# Side-chain changes in a nanobody against a Poribacteria HMA domain

The target, an HMA domain-containing protein from a Poribacteria bacterium (possibly just one domain of it): MAMLKKAKIKIDGMTCQHCVKTVTDVMMGIDGVSQVKVNLKKGEARLKFERDLLDLELLETAIVTAGFEFVSLK

The starting binder, a 113-residue nanobody: DVQLVESGGGLVQPGGSLRLSCAASESISSIRVMAWYRQGPGEQRELVAVILKDGDPAYADSVKGRFTISRDNAKNMVYLLMSNLRPEDTAVYYCNRLSPSPWGQGTQVTVSS

Computed backbone of the complex, before any changes:
């Protein structure tokens, strides 16, 4: 039985709503991620994910490949 | 679930071009992100390029401007057009979703003078 977890990622480089769309679409494409909400003004993305499925290194790499800076996760 | 088979690799001189193909066993039209990865000798596998469901691409800095990812949902194909190849592009290339597994056999690209 999967348990959903929540996390908040600080992301630098998001400057417009297209950036929000890109970050949202990339993160929603990662195995284990079920929900993403981006706050452009704070430079943050909140996610819901399945702990046993999510590869955090892949999450970071995907954000960097999309053109943004992965600052921190809590 | 979806099986992915990579092809199109080979031996090429620096500055050359290759087009890699990724054939999917099922429809990819609903898959949000398709990606190419590579693993060089003695290195960890790295993400090279992604393409979103709507066709928007993004690239690692090391290949930006030289590689082009595309997808053909009607043919269930993903492509990687590699131009201006360098010896450091030598790797086994893999196609996948944004997922840690499973992995296909990959296709070897060797760039050697």
């Amino acid at each position: 039985m999967a348990m959903l977890k929540k996390a908040k990622i600080k992301i630098d480089g998001m400057t417009c709503q297209h950036c929000v769309k890109t970050v949202t679409d990339v993160m929603m494409g990662i195995d284990g991620v079920s929900q993403v909400k981006v706050n452009l003004k704070k430079g943050e993305a909140r996610l819901k994910f399945e702990r046993d499925l999510l590869d955090l290194e892949l999450l970071e790499t995907a954000i960097v490949t999309a053109g943004f800076e992965f600052v921190s996760l809590k | 679930d979806v099986q992915l088979v990579e092809s199109g690799g080979g031996l090429v001189q620096p500055g050359g071009s290759l087009r890699l193909s990724c054939a999917a066993s099922e429809s990819i039209s609903s898959i949000r992100v398709m990606a190419w990865y590579r693993q060089g000798p003695g290195e960890q596998r790295e993400l090279v390029a992604v393409i979103l469901k709507d066709g928007d691409p993004a690239y690692a800095d090391s290949v930006k401007g030289r590689f082009t990812i595309s997808r053909d949902n009607a043919k269930n194909m993903v492509y990687l057009l590699m131009s201006n190849l360098r010896p450091e592009d030598t790797a086994v290339y893999y196609c996948n979703r944004l997922s840690p597994s499973p992995w296909g056999q990959g296709t070897q690209v060797t760039v050697s003078s």

The target site is mostly helical. One stretch runs from His18 to Gly29 and continues into a loop with Ile30 and Asp31; the other runs from Asp52 to Ala66. At the outset, the nanobody's CDR1 and CDR2 meet the first stretch, framework Leu47 rests on the second, and CDR3 reaches both.

All structures and binding outcomes here are computed from modelled interfaces, not measured. Numbering is sequential along each chain, with no antibody scheme. Each step makes its changes on the incumbent, the best binder so far.

## Step 1: leucine 52 to isoleucine, serine 99 to glutamine

Leu52 in CDR2 rests against target Asp25, and Ser99 in CDR3 hydrogen-bonds to target Asp31. Predicted affinity is compromised, so neither change stays.

Ile52 adds contact with target Val26, but Gln99 touches Asp31 without the hydrogen bond. Binder Arg32 gains a salt bridge to Asp25, while binder Asp54 moves away from Asp25 and loses its bridge to target Lys21. The lost polar contacts may outweigh the gains.

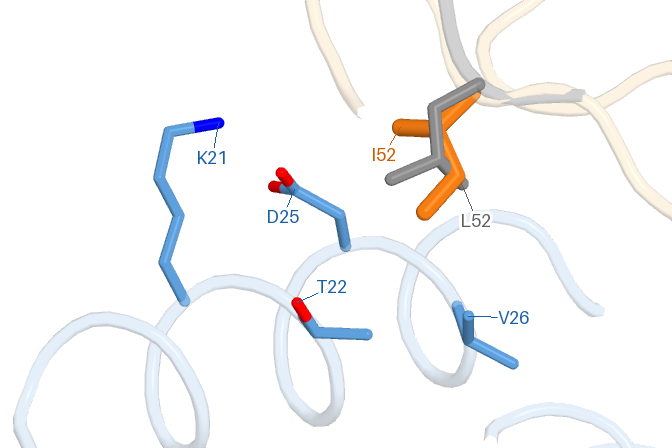
Leucine 52 to isoleucine near target Lys21, Asp25 and Val26, with the old side chain gray, the new one orange and target residues blue. These views use one predicted model apiece and draw its polar contacts as dashes; the description keeps to bonds found in a majority of the models.

## Step 2: leucine 52 to glutamine, leucine 98 to threonine

Leu52 contacts target Asp25. Leu98 in CDR3 nestles against target Gly29, Ile30 and Leu58, and its backbone hydrogen-bonds to that of Asp31. The binder is expected to show a large loss in affinity, and the incumbent stands.

No reliable binding pose emerges. Threonine is shorter and more polar than leucine and probably covers that nonpolar patch poorly, though Gln52 may contribute.

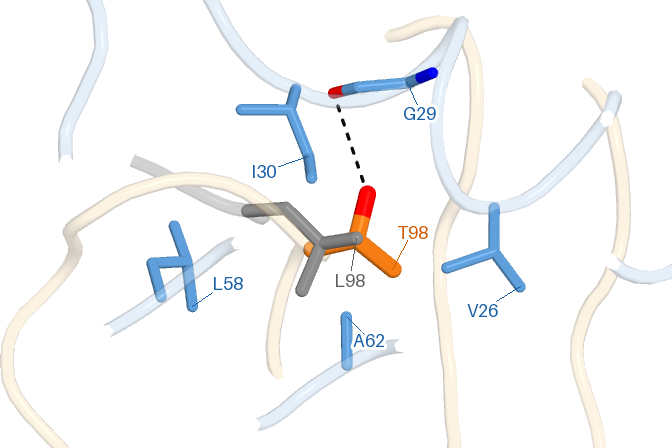
Leucine 98 to threonine beside target Gly29, Ile30 and Leu58.

## Step 3: valine 33 to phenylalanine, aspartate 56 to arginine

Val33 in CDR1 grazes target Asp25, Val26 and Gly29, while Asp56 in CDR2 brushes target His18. Modelled binding deteriorates sharply, and both changes are dropped.

The variant cannot be placed with confidence. Light contact need not mean spare room: the ring may crowd the helix, or the charge reversal may be unwelcome.

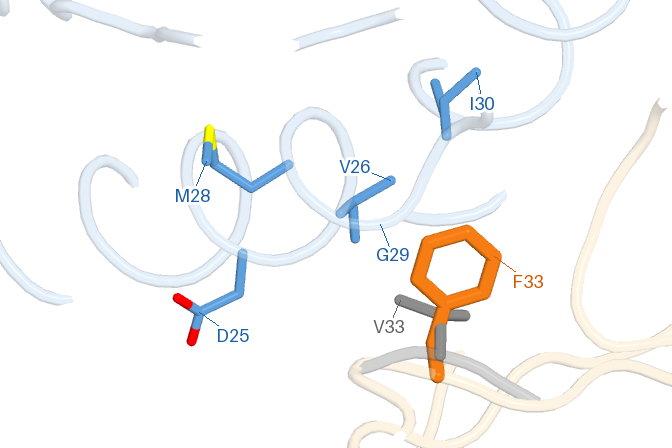
Valine 33 to phenylalanine, overlaid on the earlier pose, near target Asp25, Val26 and Gly29.

## Step 4: alanine 58 to serine, proline 100 to arginine

Binder Ala58 in CDR2 lightly touches target Thr65 and Ala66, and Pro100 in CDR3 lies against target Asp55. Predicted binding goes up, making this the new incumbent.

Arg100 keeps the Asp55 contact and hydrogen-bonds to the backbone of target Leu54. Ser58 remains peripheral, and binder Asp54 no longer sits close to the like-charged target Asp25. A long, positive hydrogen-bond donor plausibly suits this acidic loop, but the two changes are not tested separately.

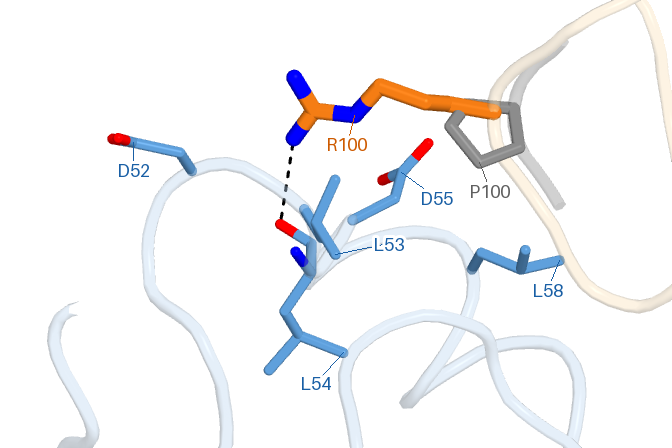
Proline 100 to arginine beside target Asp52, Leu54 and Asp55.

## Step 5: aspartate 54 to glutamate, leucine 98 to methionine

Binder Asp54 forms a salt bridge with target Lys21, and Leu98 covers the patch around target Ile30. Predicted affinity is severely compromised, so the incumbent stays.

There is no dependable pose, although both changes are conservative. Charge and hydrophobicity are preserved, which suggests that length or shape matters at one or both positions.

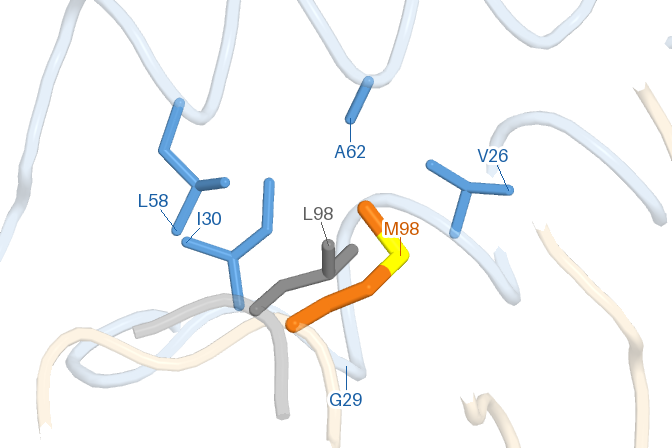
Leucine 98 to methionine near target Gly29, Ile30 and Leu58.

## Step 6: arginine 32 to serine, serine 58 to alanine

Arg32 in CDR1 lies across target Met28 and Gly29, and Ser58 skims target Thr65 and Ala66. A large loss in affinity is predicted, and the pair is discarded.

Ser32 only grazes Asp25, Met28 and Gly29, while Ala58 touches as lightly as serine did. Binder Asp54 is again close to target Asp25. Losing arginine's reach over the helix end is a likely cost, though this also undoes part of step 4.

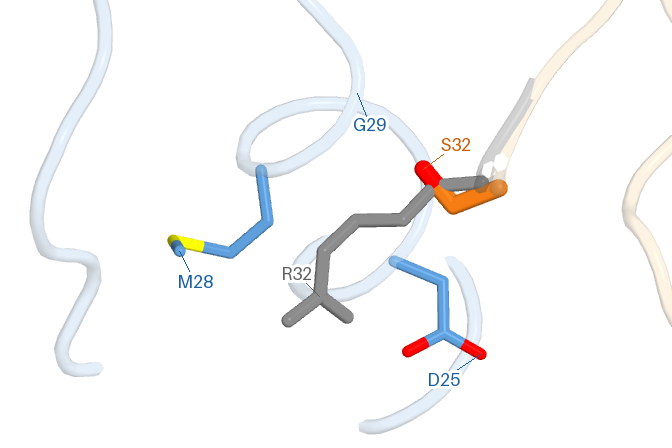
Arginine 32 to serine beside target Asp25, Met28 and Gly29.

## Step 7: arginine 32 to aspartate, serine 58 to alanine

Again Arg32 starts on target Met28 and Gly29, with Ser58 near target Thr65. Computed binding deteriorates steeply relative to the incumbent, which is retained.

This time no trustworthy pose is found. Only position 32 differs from step 6, so aspartate seems more disruptive than serine, perhaps because it brings negative charge toward target Asp25.

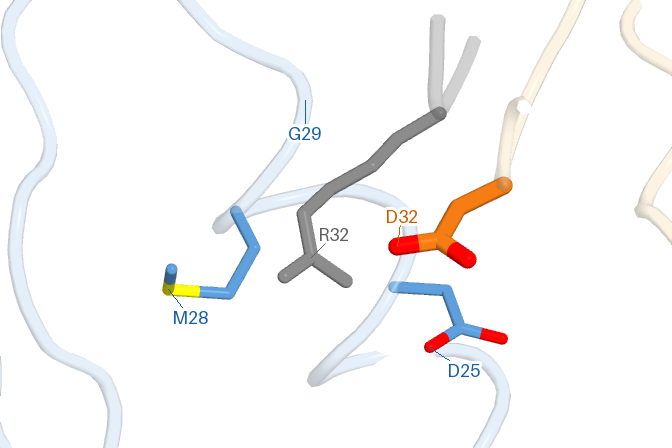
Arginine 32 to aspartate near target Asp25, Met28 and Gly29.

## Step 8: tyrosine 59 to leucine, leucine 98 to proline

Tyr59 in CDR2 just reaches target Thr65, while Leu98 supplies both packing and the backbone bond to target Asp31. Predicted binding is far down, and neither change is kept.

The model finds no convincing placement. Proline lacks leucine's reach, has no backbone NH and restricts the loop, making it the likelier cause.

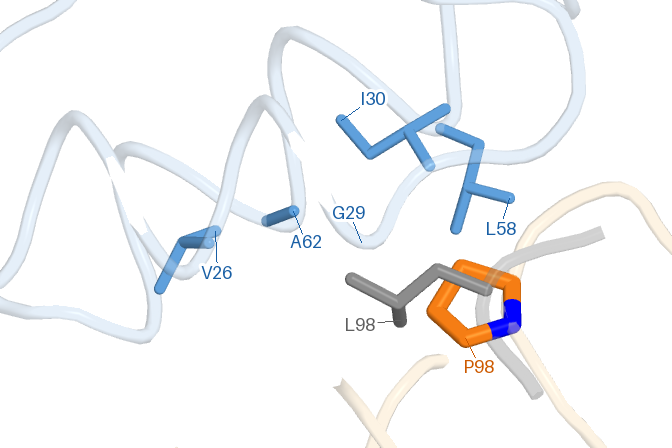
Leucine 98 to proline, overlaid on the earlier pose, near target Gly29, Ile30 and Leu58.

## Step 9: aspartate 54 to histidine, arginine 97 to histidine

Both binder residues form salt bridges, Asp54 with target Lys21 and Arg97 in CDR3 with target Asp31. Expected affinity is badly compromised, leaving the incumbent in place.

The pose becomes uncertain. Histidine is mostly uncharged at neutral pH, so it would probably sustain neither bridge.

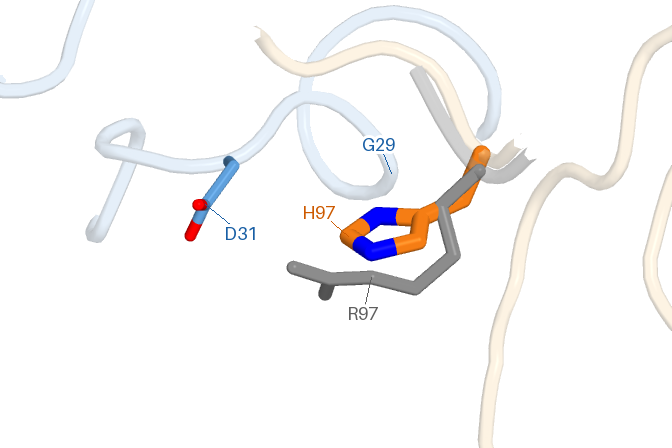
Arginine 97 to histidine beside target Gly29 and Asp31.

## Step 10: leucine 52 to arginine, tyrosine 59 to asparagine

Leu52 sits on target Asp25, and Tyr59 brushes target Thr65. The model predicts a loss in affinity, so these changes go no further.

Arg52 forms a salt bridge with Asp25, hydrogen-bonds to target Thr22 and contacts Val26, while Asn59 stays marginal. However, Arg52 also approaches target Lys21, and binder Asp54 is back near Asp25. Those like-charge pairings may cancel the benefit of the added contacts.

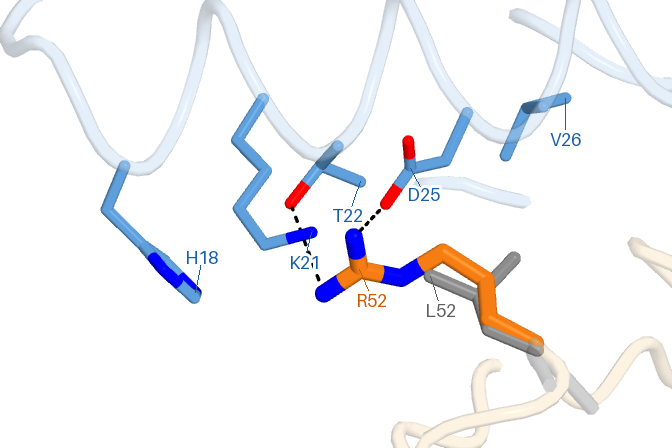
Leucine 52 to arginine among target Lys21, Thr22, Asp25 and Val26.

## Step 11: arginine 32 to histidine, arginine 97 to leucine

Arg32 covers target Met28 and Gly29, and Arg97 pairs with target Asp31. Predicted binding deteriorates greatly, and the incumbent holds.

No pose is well supported. Removing two long, positive side chains that face an acidic region probably costs both packing and attraction.

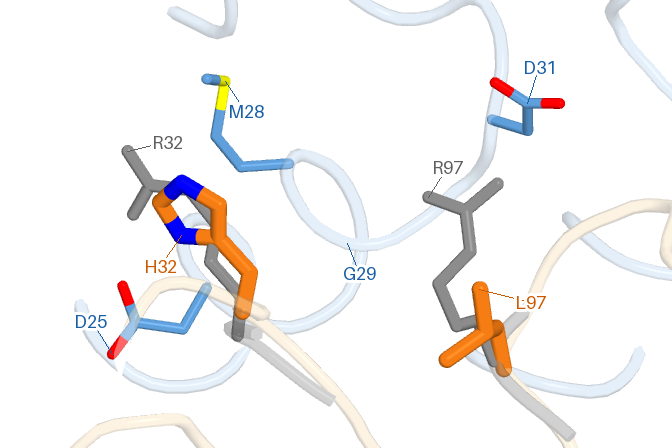
Arginine 32 to histidine and arginine 97 to leucine near target Met28, Gly29 and Asp31.

## Step 12: arginine 97 to tyrosine, arginine 100 to asparagine

Arg97 bridges to target Asp31, while Arg100 contacts target Asp55 and the Leu54 backbone. Modelled binding is well down, so both arginines stay.

Tyr97 makes no consistent target contact. Asn100 hydrogen-bonds to Asp55 but gives up the Leu54 bond. A neutral hydrogen bond apparently cannot make up for these losses and the missing positive charge.

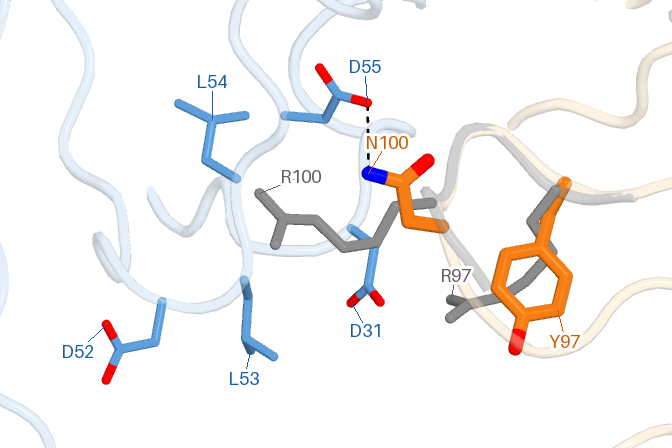
Arginine 97 to tyrosine and arginine 100 to asparagine near target Asp31, Leu54 and Asp55.

## Step 13: leucine 98 to isoleucine, arginine 100 to threonine

Leu98 sits against target Gly29, Ile30 and Leu58, and Arg100 reaches target Leu54 and Asp55. Predicted affinity is heavily compromised, and the variant is set aside.

It has no reliable pose. Isoleucine branches closer to the backbone than leucine and may fit differently, while threonine lacks arginine's length and charge.

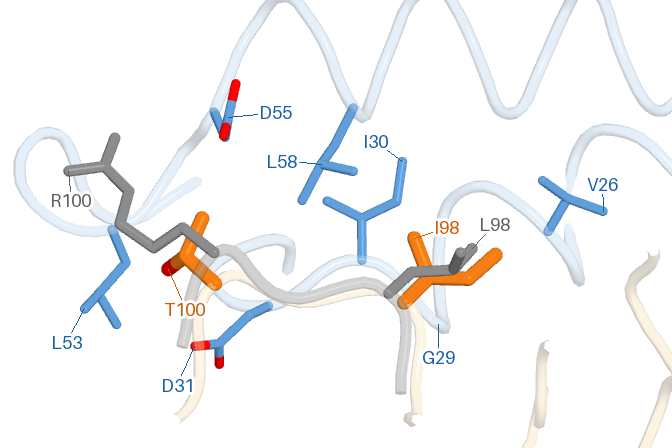
Leucine 98 to isoleucine and arginine 100 to threonine near target Ile30, Asp55 and Leu58.

## Step 14: valine 33 to tryptophan, leucine 98 to isoleucine

In the incumbent, Val33 and Leu98 both rest on target Gly29. A large loss in affinity is expected, and neither change survives.

Again the binder cannot be confidently placed. Glycine lets a partner approach the helix closely, and tryptophan may obstruct that approach, though Ile98 could also be responsible.

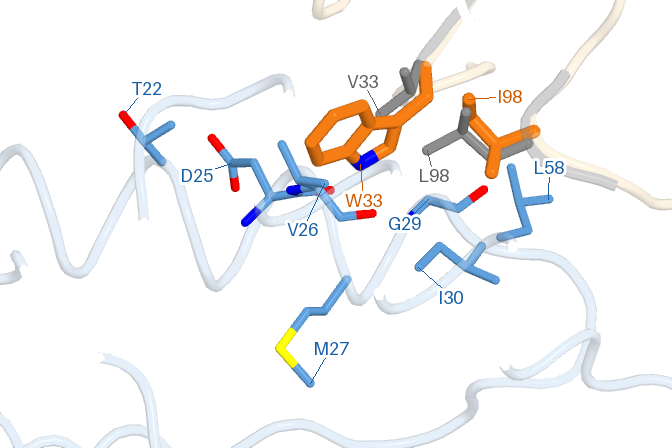
Valine 33 to tryptophan and leucine 98 to isoleucine, overlaid on the earlier pose, near target Val26, Gly29 and Ile30.

## Step 15: valine 50 to leucine, serine 99 to lysine

Val50 in CDR2 contacts target Thr65, and Ser99 hydrogen-bonds to target Asp31. Predicted binding improves, and this variant becomes the incumbent.

Leu50 reaches target Ala62 as well as Thr65, and binder Ser58 now settles against Thr65. Lys99 touches Asp31 without the hydrogen bond, and binder Arg97 loses its salt bridge. Fuller packing on the helix may outweigh those losses, possibly helped by lysine's charge near an acidic loop.

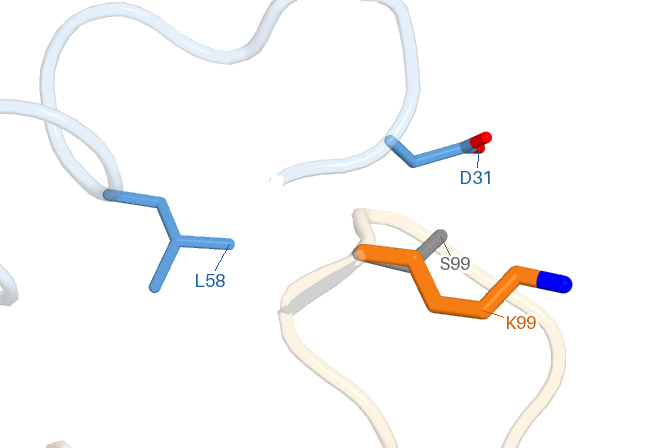
Serine 99 to lysine beside target Asp31 and Leu58.

## Step 16: leucine 52 to methionine, serine 58 to threonine

Leu52 leans on target Asp25, and Ser58 on target Thr65. Computed binding is sharply down, so the incumbent carries on.

Met52 shifts to target Val26, while Thr58 hydrogen-bonds to the Thr65 backbone and contacts Ala66. Elsewhere, binder Leu50 loses target Ala62, and Arg100 loses a hydrogen bond that the incumbent makes to the target Asp52 backbone. The local gains may come at the price of shifting the whole binder.

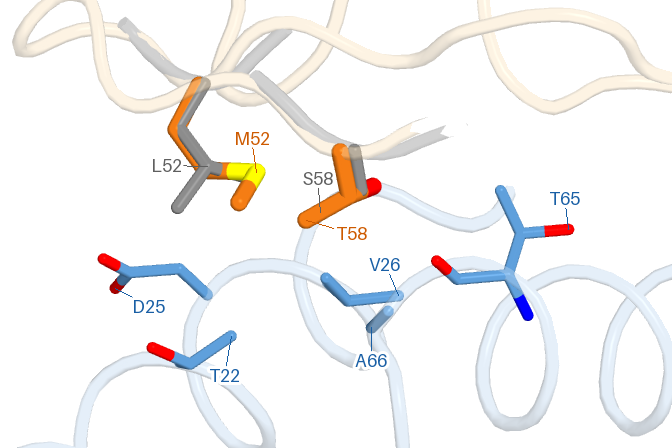
Leucine 52 to methionine and serine 58 to threonine near target Asp25, Val26, Thr65 and Ala66.

## Step 17: valine 33 to asparagine, aspartate 56 to glutamate

Val33 skims target Asp25, Val26 and Gly29, and Asp56 lightly touches target His18 and Thr22. Predicted affinity is severely compromised, and both changes are rejected.

No credible pose results, and such slight contacts do not explain why. With aromatic and polar replacements alike faring poorly, valine's small, nonpolar shape may matter.

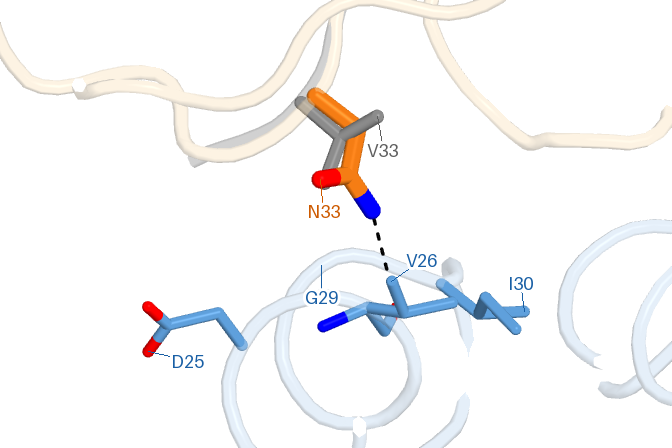
Valine 33 to asparagine beside target Asp25, Val26 and Gly29.

## The best design

The binder from step 15 is the best overall: DVQLVESGGGLVQPGGSLRLSCAASESISSIRVMAWYRQGPGEQRELVALILKDGDPSYADSVKGRFTISRDNAKNMVYLLMSNLRPEDTAVYYCNRLKRSPWGQGTQVTVSS

It carries valine 50 to leucine, alanine 58 to serine, serine 99 to lysine and proline 100 to arginine. Its interface is modelled with confidence, and it is predicted to bind better than the starting nanobody.

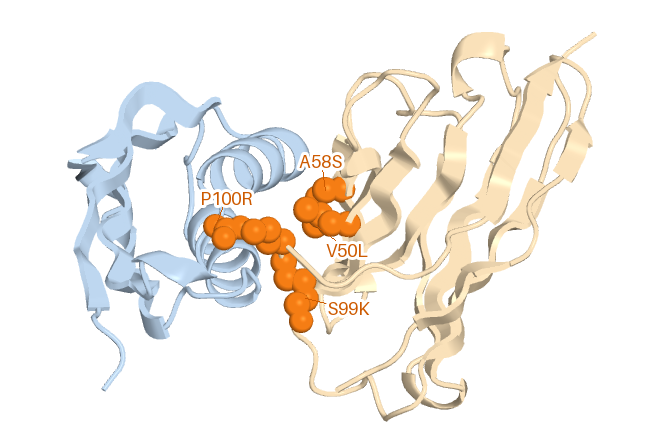
The final complex, with the target pale blue, the binder pale orange and side chains that differ from the start as orange spheres.

## What this target wants

Every change was tested in a pair, so individual preferences are inferences. The predictions favor leucine at binder position 98, against target Gly29, Ile30 and Leu58, with its backbone bonded to Asp31. They also favor nonpolar cover along the helix from target Leu58 to Thr65, supplied by binder Tyr37, Leu47 and Leu50, with a small Ser58 alongside.

Around the acidic patches, they favor long, positive binder side chains: Arg32 over target Met28 and Gly29, Lys99 on Asp31, and Arg100 bonded to the backbone of target Asp52 and Leu54. Arg97 also looks worth keeping, though its salt bridge appears dispensable. Near target Lys21 and Asp25, the preferred binder residues are Asp54 for the salt bridge and Leu52 for packing.

The predictions argue against even close substitutes for binder Leu98, bulky or polar residues at position 33, and short or acidic ones at 32. They also discourage crowding like charges around target Lys21 and Asp25, or adding a local contact that disturbs the packing elsewhere.